Side-chain substitutions in a nanobody against a PEGA domain-containing protein

The target was a PEGA domain-containing protein from Streptococcus suis, and the sequence used may represent a single domain of it. The site comprised several beta strands, including the one at the C-terminus, and the loops beside them.

Target sequence: MRVTIHYPKPIKQLSSPKLPLLVDGKIAGTVTQGKILSLPITQSSVTLSIRGDKKSSIQVKDGDRVQII

The binder was a nanobody of 126 residues, numbered sequentially along the chain, without an antibody numbering scheme.

Starting sequence: EVQLVESGGGLVQPGGSLRLSCAASGFTISDYYMSWVRQAPGKGLEWIGRIDSDGYPLYNPSLKSLVTISRDNSKNTLYLQMNSLRAEDTATYYCARNRIVFTRENVPLSSGMDYWGQGTTVTVSS

Predicted starting complex, target first:
């Protein structure tokens, strides 16, 4: 089971180039601007969030494709 | 109401140092990524760096040797320390709150910030 995460590179560098990704509150990798991360998941549904940002999260399931903007 | 108010700008000689402050109200800065951005006269916006909710900074590589981002959670205030200032560092300096959003939609890119201060002007001149 996998989720695809895209953190698009803006025309101007006005945001963090890397974000630490959490899966159900645990460190699971880094999303880098201009890169696509294919993330393995072991449960049918997980919550994605960014470490150091307490306000954003999304619940995802197998095959979901999401962007960070 | 969310507000960000920068202060500490002014005239400084080349090689000098300056600390800018950004007082936040209407939200808790330790819940968000917070960024510093600058705009030199006649130029576009340049991202300086950001600090995350745990206090870890990340900097624009071209500015990393000149700047330090910190905060004081008890004052809800973000700081930018600048050292060895050059004439090219003359700019209006803004603090901004990062907006990090997950979406399933294929939407246009945004600036990545939802609230900005009015800016504080730094002039580096002999």
């Amino acid at each position: 089971m996998r989720v695809t995460i895209h953190y698009p590179k803006p025309i101007k560098q006005l945001s963090s180039p890397k974000l630490p990704l959490l899966v159900d509150g645990k460190i699971a990798g880094t999303v880098t601007q201009g890169k696509i991360l294919s993330l393995p998941i072991t449960q049918s549904s997980v919550t994605l969030s960014i470490r150091g940002d307490k306000k954003s999260s999304i619940q995802v399931k197998d095959g979901d494709r999401v962007q960070i903007i | 109401e969310v507000q960000l108010v920068e202060s500490g700008g002014g005239l400084v000689q080349p090689g000098g140092s300056l600390r800018l402050s950004c007082a936040a109200s209407g939200f808790t800065i330790s819940d968000y990524y917070m960024s510093w951005v600058r705009q030199a006269p006649g130029k576009g916006l340049e991202w300086i760096g950001r600090i995350d909710s745990d206090g870890y900074p990340l900097y624009n590589p071209s500015l990393k040797s000149l700047v330090t981002i910190s905060r004081d959670n008890s004052k809800n205030t973000l700081y930018l320390q600048m050292n060895s200032l050059r004439a090219e560092d003359t700019a209006t300096y803004y603090c901004a709150r990062n907006r990090i959003v997950f979406t399933r939609e294929n939407v246009p890119l945004s600036s990545g910030m939802d609230y900005w201060g009015q800016g504080t002007t730094v002039t580096v001149s002999s």

All structures and binding outcomes described here were computed by structure prediction, and none was measured. In the starting complex, the nanobody's first two binding loops, CDR1 and CDR2, met the target loop from R51 to K55. Its third, CDR3, formed backbone hydrogen bonds with the target's last strand. Each candidate was built on the best design so far and compared with it, and every substitution was made in the binder.

The first candidate combined S53A and D54W in CDR2 with I100N and T103I in CDR3. Binder S53 had hydrogen bonded to target G52, while D54 only grazed that loop. I100 had rested against target L19, I50 and D53, and T103 against target Q67 and I69. The result was a large predicted loss. The nanobody could not be placed reliably on the target, so no single substitution could be blamed.

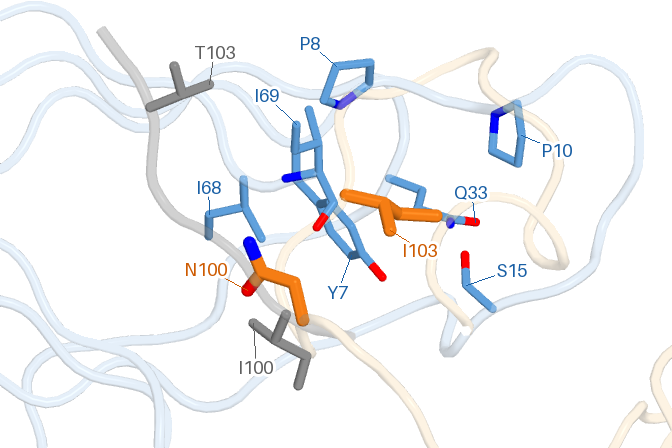
I100N and T103I laid onto the starting pose, with old side chains in gray, new ones in orange and target residues, including Y7, I68 and I69, in blue. Throughout, dashed lines are the polar contacts of just the one model drawn; the text goes by what most predictions agree on, which may be fewer bonds.

S30E altered a CDR1 serine that lay just within reach of target K54. It was predicted to be harmless but brought no gain. The glutamate remained peripheral, and the salt bridge from binder D31 to target K55 disappeared. Placing an acid near a lysine had not been enough to create a firm ion pair.

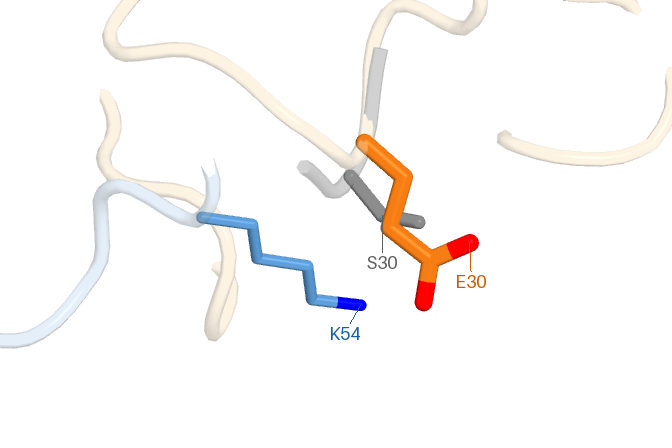
S30E beside target K54.

L109A shortened a CDR3 leucine that leaned on target P8 and P10. The modelled interface improved, and this became the best design so far. Alanine still touched both prolines, and the backbone of binder V107 gained a hydrogen bond to target Q67. The smaller side chain may have let this stretch of CDR3 settle more comfortably against the target.

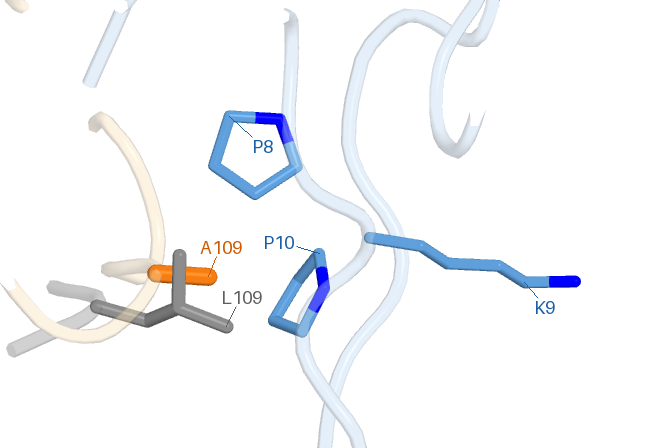
L109A next to target P8, K9 and P10.

I100V trimmed the CDR3 isoleucine that contacted target L19, I50 and D53 and bonded through its backbone to target S56. This was predicted to diminish binding. Valine touched I50, D53 and S56, and its backbone bond moved to D53, but it no longer reached L19. Although valine is only one carbon smaller, it probably left part of this hydrophobic patch uncovered.

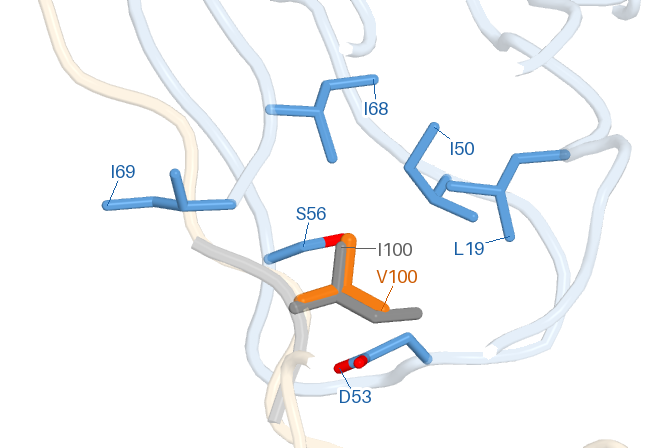
I100V among target L19, I50, D53 and S56.

The next candidate carried D31N, Y32T, T103V and R104F. In CDR1, D31 had formed salt bridges with target K54 and K55, and Y32 had lain against K55. In CDR3, T103 had touched target Q67 and I69, while R104 had contacted target I58, bonded to the Q59 backbone and paired with D64. Together the substitutions were predicted to be harmful.

N31 and T32 made only glancing contact, whereas V103 kept the contacts of threonine. F104 lay on target I58, D64 and V66, and binder E105 gained a salt bridge to target R65, but V107 and A109 lost packing. The new contacts apparently did not repay the lost ion pairs and packing, although the cost could not be divided among the substitutions.

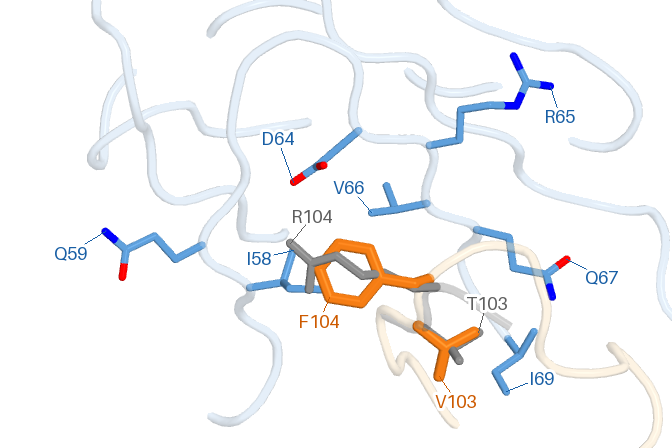
R104F and T103V with target I58, D64, V66, Q67 and I69.

S30D, D31K, R104G and V107F were then made together. S30 had been peripheral, D31 and R104 had supplied salt bridges, and V107 in CDR3 had touched target I69. The predicted loss was severe, and no dependable binding orientation emerged. A lysine facing target K54 and K55 could have been repelled, and glycine could not replace the arginine's pairing with target D64, but neither effect was tested alone.

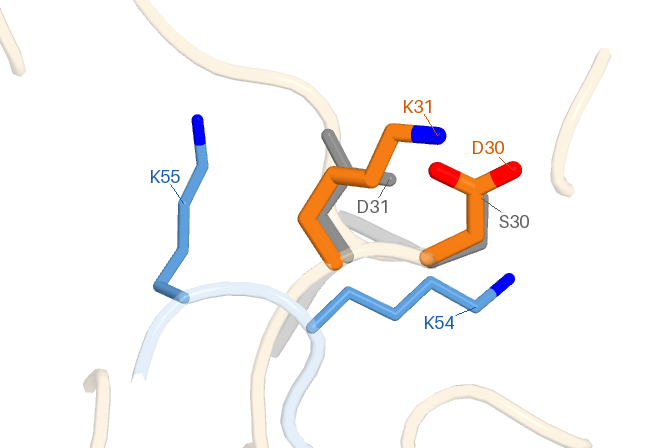
D31K and S30D near target K54 and K55.

V101K replaced a CDR3 valine that touched target I69 and shared a backbone hydrogen bond with it. Predicted binding was essentially unchanged, and valine was retained. Lysine preserved both contacts, which suggested that this position worked mainly through its backbone.

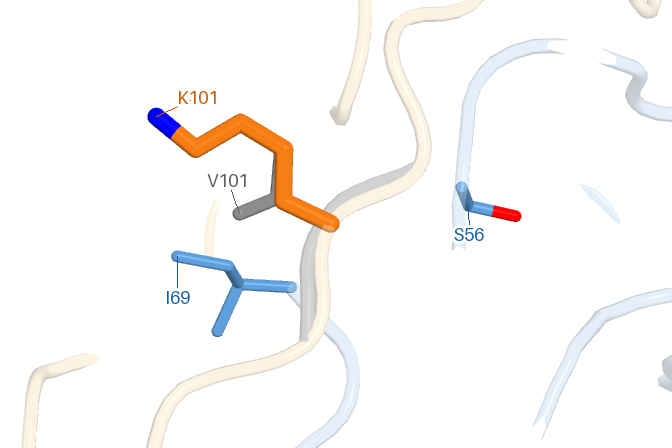
V101K with target S56 and I69.

Another candidate joined Y33M in CDR1 to R50W, D52A and S53L in CDR2. Y33 had nestled against target L19, I50, G52 and D53 and bonded to the R51 backbone. Binder D52 and S53 had both met target G52, while binder R50 had only brushed target S16 and K18. The set was predicted to diminish binding greatly. No trustworthy complex remained to inspect, but replacing so many polar groups with nonpolar ones may have spoiled the fit around the target's glycine.

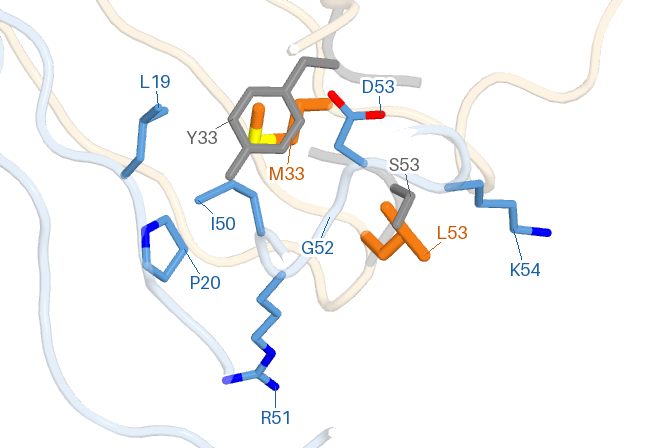
Y33M and S53L with target L19 and the stretch from I50 to K54.

S111Y enlarged a CDR3 serine that scarcely reached target S15. The modelled interface neither improved nor deteriorated, and the substitution was set aside. Tyrosine did spread across target P10, K12 and L14, so additional contact did not by itself make a better design.

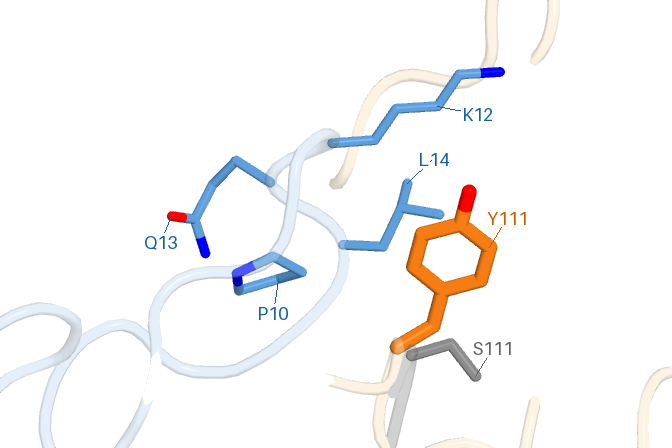
S111Y beside target P10, K12, Q13 and L14.

N106T changed a CDR3 residue in marginal contact with target Q67. It made no appreciable difference to predicted binding and was not kept. Threonine was equally detached, as suited a position at the rim of the site.

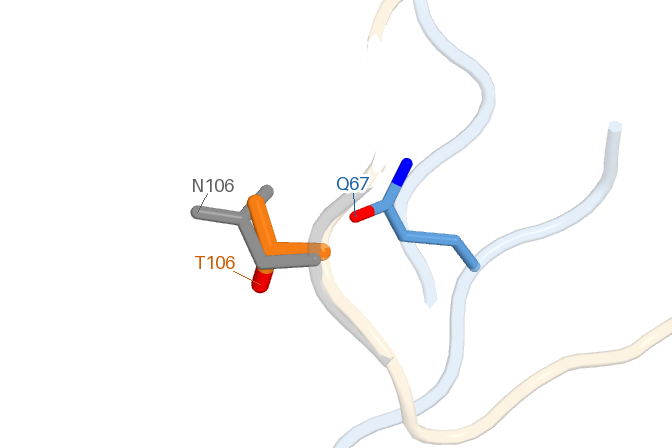
N106T near target Q67.

I100N was next examined alone, replacing the isoleucine that lay on target L19, I50 and D53. It was predicted to be harmless, though not helpful enough to keep. Asparagine maintained contact with L19 and I50 and hydrogen bonded to D53. Its contrast with valine suggested that reaching L19 mattered more than hydrophobicity alone. It also made I100N an unlikely sole cause of the first candidate's loss.

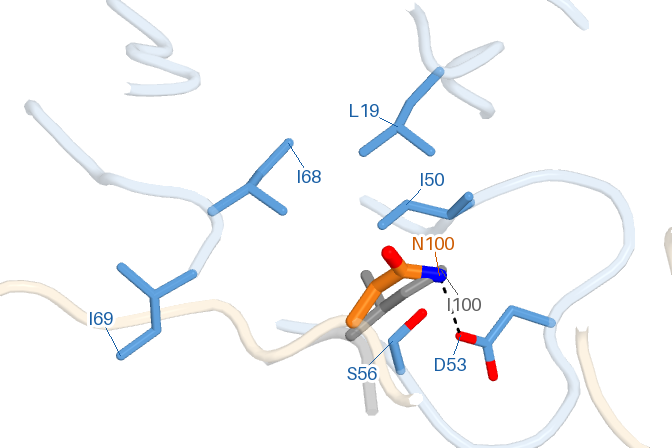
I100N among target L19, I50, D53 and S56.

S111T added a methyl group to the serine near target S15. Predicted binding held level, and serine stayed. Threonine touched target L14 and made a backbone hydrogen bond to S15, but, as with tyrosine, the extra contacts in this region brought no evident advantage.

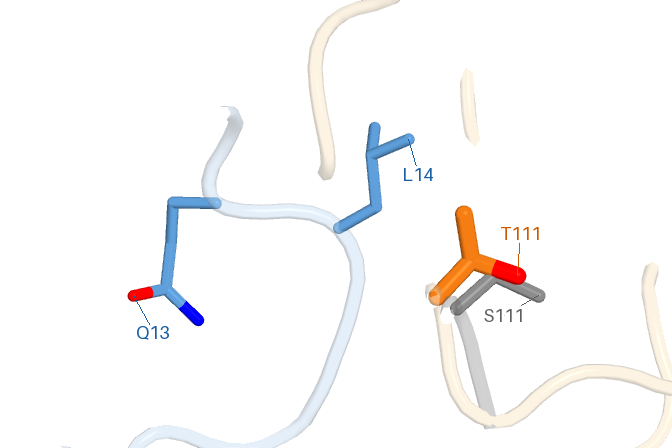
S111T beside target Q13 and L14.

I100F put an aromatic ring in place of the isoleucine facing target L19, I50 and D53. This was predicted to boost binding, and it joined L109A in the best design so far. Phenylalanine retained L19 and I50 and extended to target I68. Binder N106 and S111 gained hydrogen bonds to target Q67 and S15, respectively, while V107 lost its bond to Q67. The ring probably filled more of the hydrophobic patch, consistent with the whole series: valine fell short of L19, isoleucine and asparagine reached it, and phenylalanine spanned from it to I68.

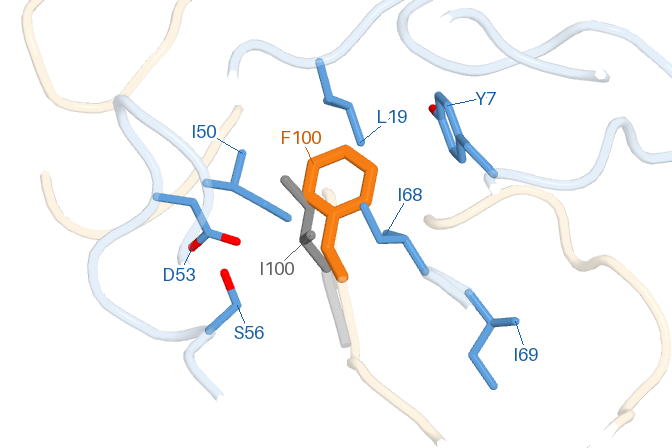
I100F with target L19, I50, I68 and their neighbours.

Y32K, Y33N, F102Y and R104E were introduced as a group. The two tyrosines had contacted the target loop from R51 to K55, and R104 had paired with target D64. F102 in CDR3 had been surrounded by target residues, including L48, I50, I58 and I68. The modelled interface deteriorated sharply.

The nanobody adopted a different orientation, with K32 and N33 only grazing target I69, and E104 grazing target R65. Y102 now lay on target I58, D64 and V66 and bonded to the Q59 backbone. Lost aromatic packing, a hydroxyl added at a hydrophobic site and a reversed charge near D64 were all plausible contributors.

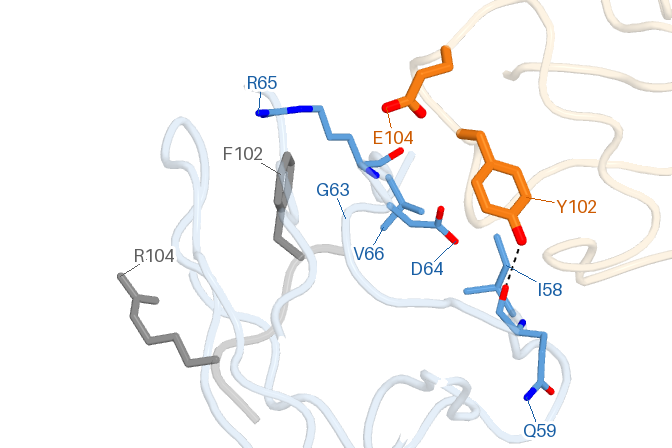
F102Y and R104E near target I58, Q59, D64, R65 and V66, with the earlier binder overlaid on the candidate's pose.

V101K was tried again, now beside F100, where the valine's only steady contact was its backbone bond to target I69. There was neither a predicted gain nor a loss, so it was not adopted here. The bond persisted, again suggesting a tolerant side-chain position, although binder D31 lost its packing against target K54.

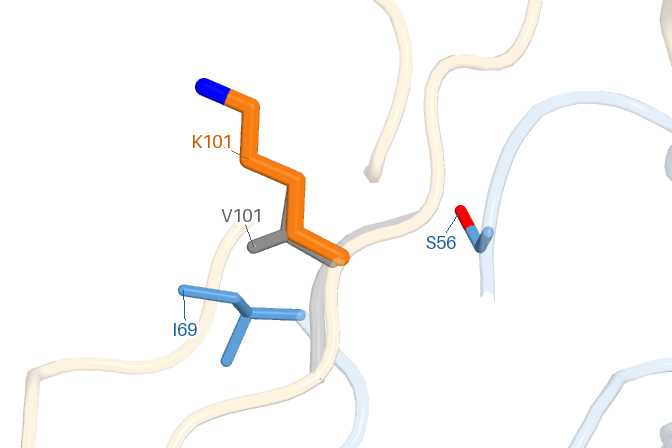
V101K shown with target S56 and I69.

T103D placed an acid where threonine had touched target Q67 and I69 and paired with the Q67 backbone. A large predicted loss followed. Aspartate kept the backbone bond and the I69 contact but no longer packed against Q67, and the hydrogen bonds from binder N106 and S111 vanished. A carboxylate is costly to withdraw from water, and it was probably a poor neighbour for the nonpolar side chain of I69.

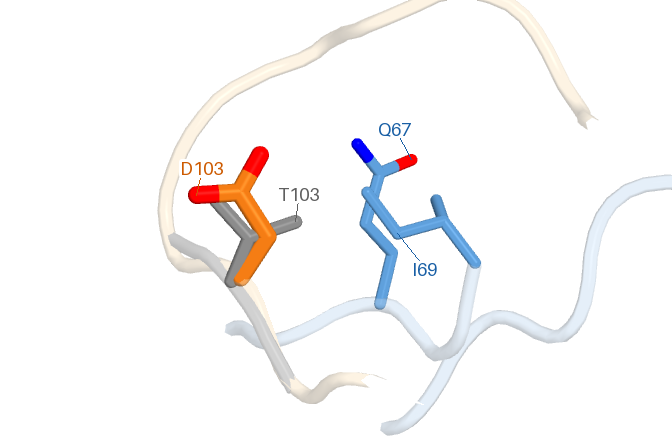
T103D beside target Q67 and I69.

The following candidate contained Y33L, V101L, A109E and S111V. Y33 had contacted target L19 and the stretch from I50 to D53, and V101 had bonded to target I69. A109 had rested on target P8 and P10, and S111 had met target L14 and S15. The combination was predicted to be very harmful.

L101 kept its backbone bond, but L33 touched only G52 and D53, and E109 and V111 left their former partners. New polar contacts from CDR2, including a salt bridge between binder D52 and target R51, did not compensate. Reduced packing in both CDR1 and CDR3 was a likely cause.

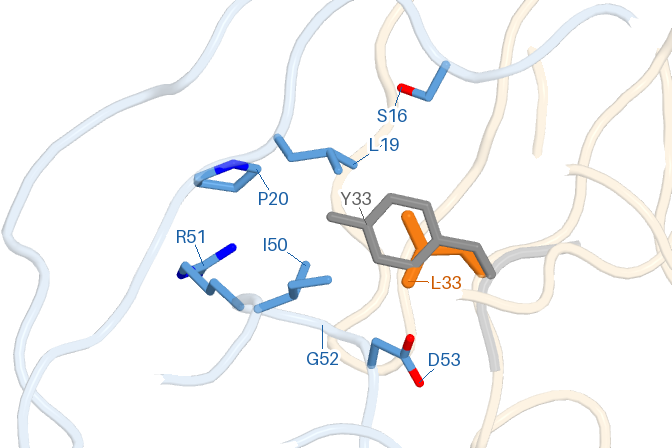
Y33L with target L19, I50, R51, G52 and D53.

Y33S, made alone, removed the ring that lay against target L19 and I50 from a residue that also bonded to the R51 backbone. The modelled interface deteriorated greatly. Serine formed hydrogen bonds with target G52, but the tyrosine's packing was gone, and binder D31 lost its backbone bond to target K54 and its packing on K54 and K55. Tyrosine therefore seemed both to cover the hydrophobic patch and to hold the rest of CDR1 in position.

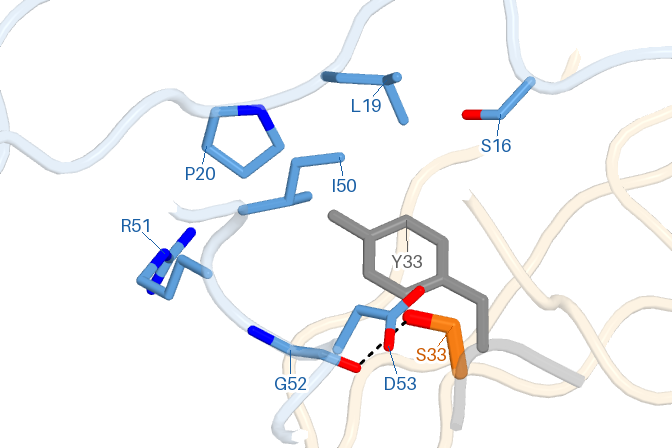
Y33S with target L19, I50, R51 and G52.

I29F, L58D, V101K and T103M were combined in one candidate. I29 in CDR1 had made no lasting contact with the target, and L58 in CDR2 had lain on target P17 and K18. V101 and T103 had paired with the backbone of target I69 and Q67, respectively. The outcome was a large predicted gain, and all four substitutions were carried forward.

F29 still made no steady target contact, K101 and M103 preserved the backbone pairing, and M103 touched I69. Binder D58 hydrogen bonded to the backbone of target K18. Binder R50 now did so too, while also bonding to target Y7 and resting on P17, although framework residues L45 and W47 lost contact with target L14. The aspartate may have helped orient R50, and uncharged methionine may have suited I69, but the credit belonged to the group. Only V101K had been tested alone, and it had been neutral.

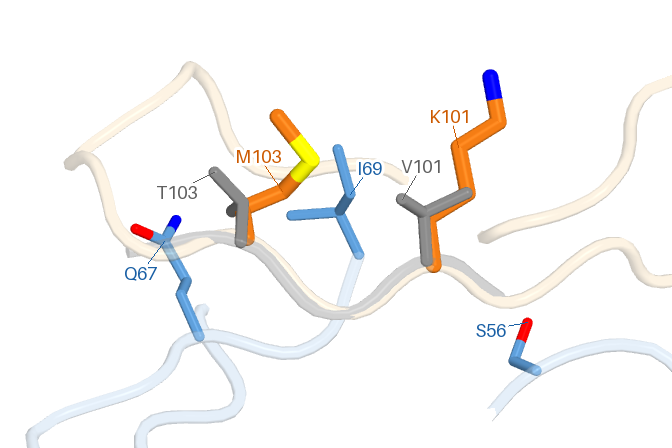
T103M and V101K with target S56, Q67 and I69.

This candidate was the best overall. It differed from the start by I29F, L58D, I100F, V101K, T103M and L109A, and it was predicted to bind far better, with a confidently modelled interface.

Final sequence: EVQLVESGGGLVQPGGSLRLSCAASGFTFSDYYMSWVRQAPGKGLEWIGRIDSDGYPDYNPSLKSLVTISRDNSKNTLYLQMNSLRAEDTATYYCARNRFKFMRENVPASSGMDYWGQGTTVTVSS

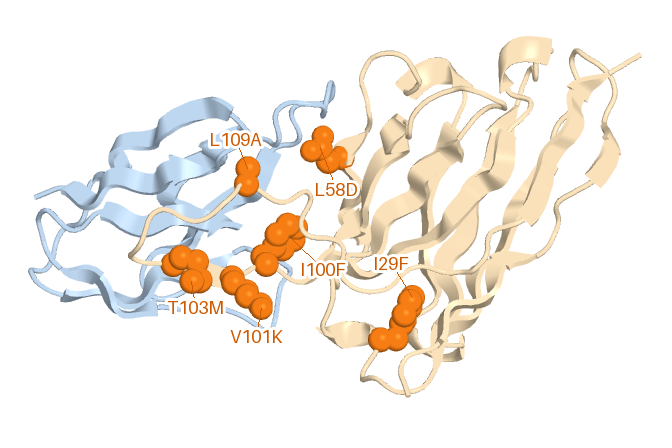
The whole final complex, with the target in pale blue, the binder in pale orange and the side chains that differ from the start as orange spheres.

Taken together, the predictions favored a binder that covered the target's hydrophobic surface around L19, I50 and I68 with aromatic side chains. Single substitutions supported tyrosine at binder position 33 and phenylalanine at 100. The case for phenylalanine at 102 rested mainly on its extensive contacts, since it was never changed alone. Beside this core, binder positions 101 and 103 paired by their backbones with the target's last strand. Position 101 accepted valine or lysine, while the better designs had uncharged threonine or methionine at 103. Alanine was preferred to leucine at 109, against the target's prolines.

Around the core, the favored designs kept binder D31 facing target K54 and K55, R104 facing target D64, and a small polar S53 beside target G52. The best also had binder D58 and R50 bonded to the target K18 backbone, although the evidence for all these polar positions came from grouped substitutions. The changes tried singly at binder positions 30, 106 and 111 offered little. The predictions argued against removing the ring at 33, shortening 100 to valine or placing an acid at 103, and, less directly, against giving up the complementary charges at 31 and 104.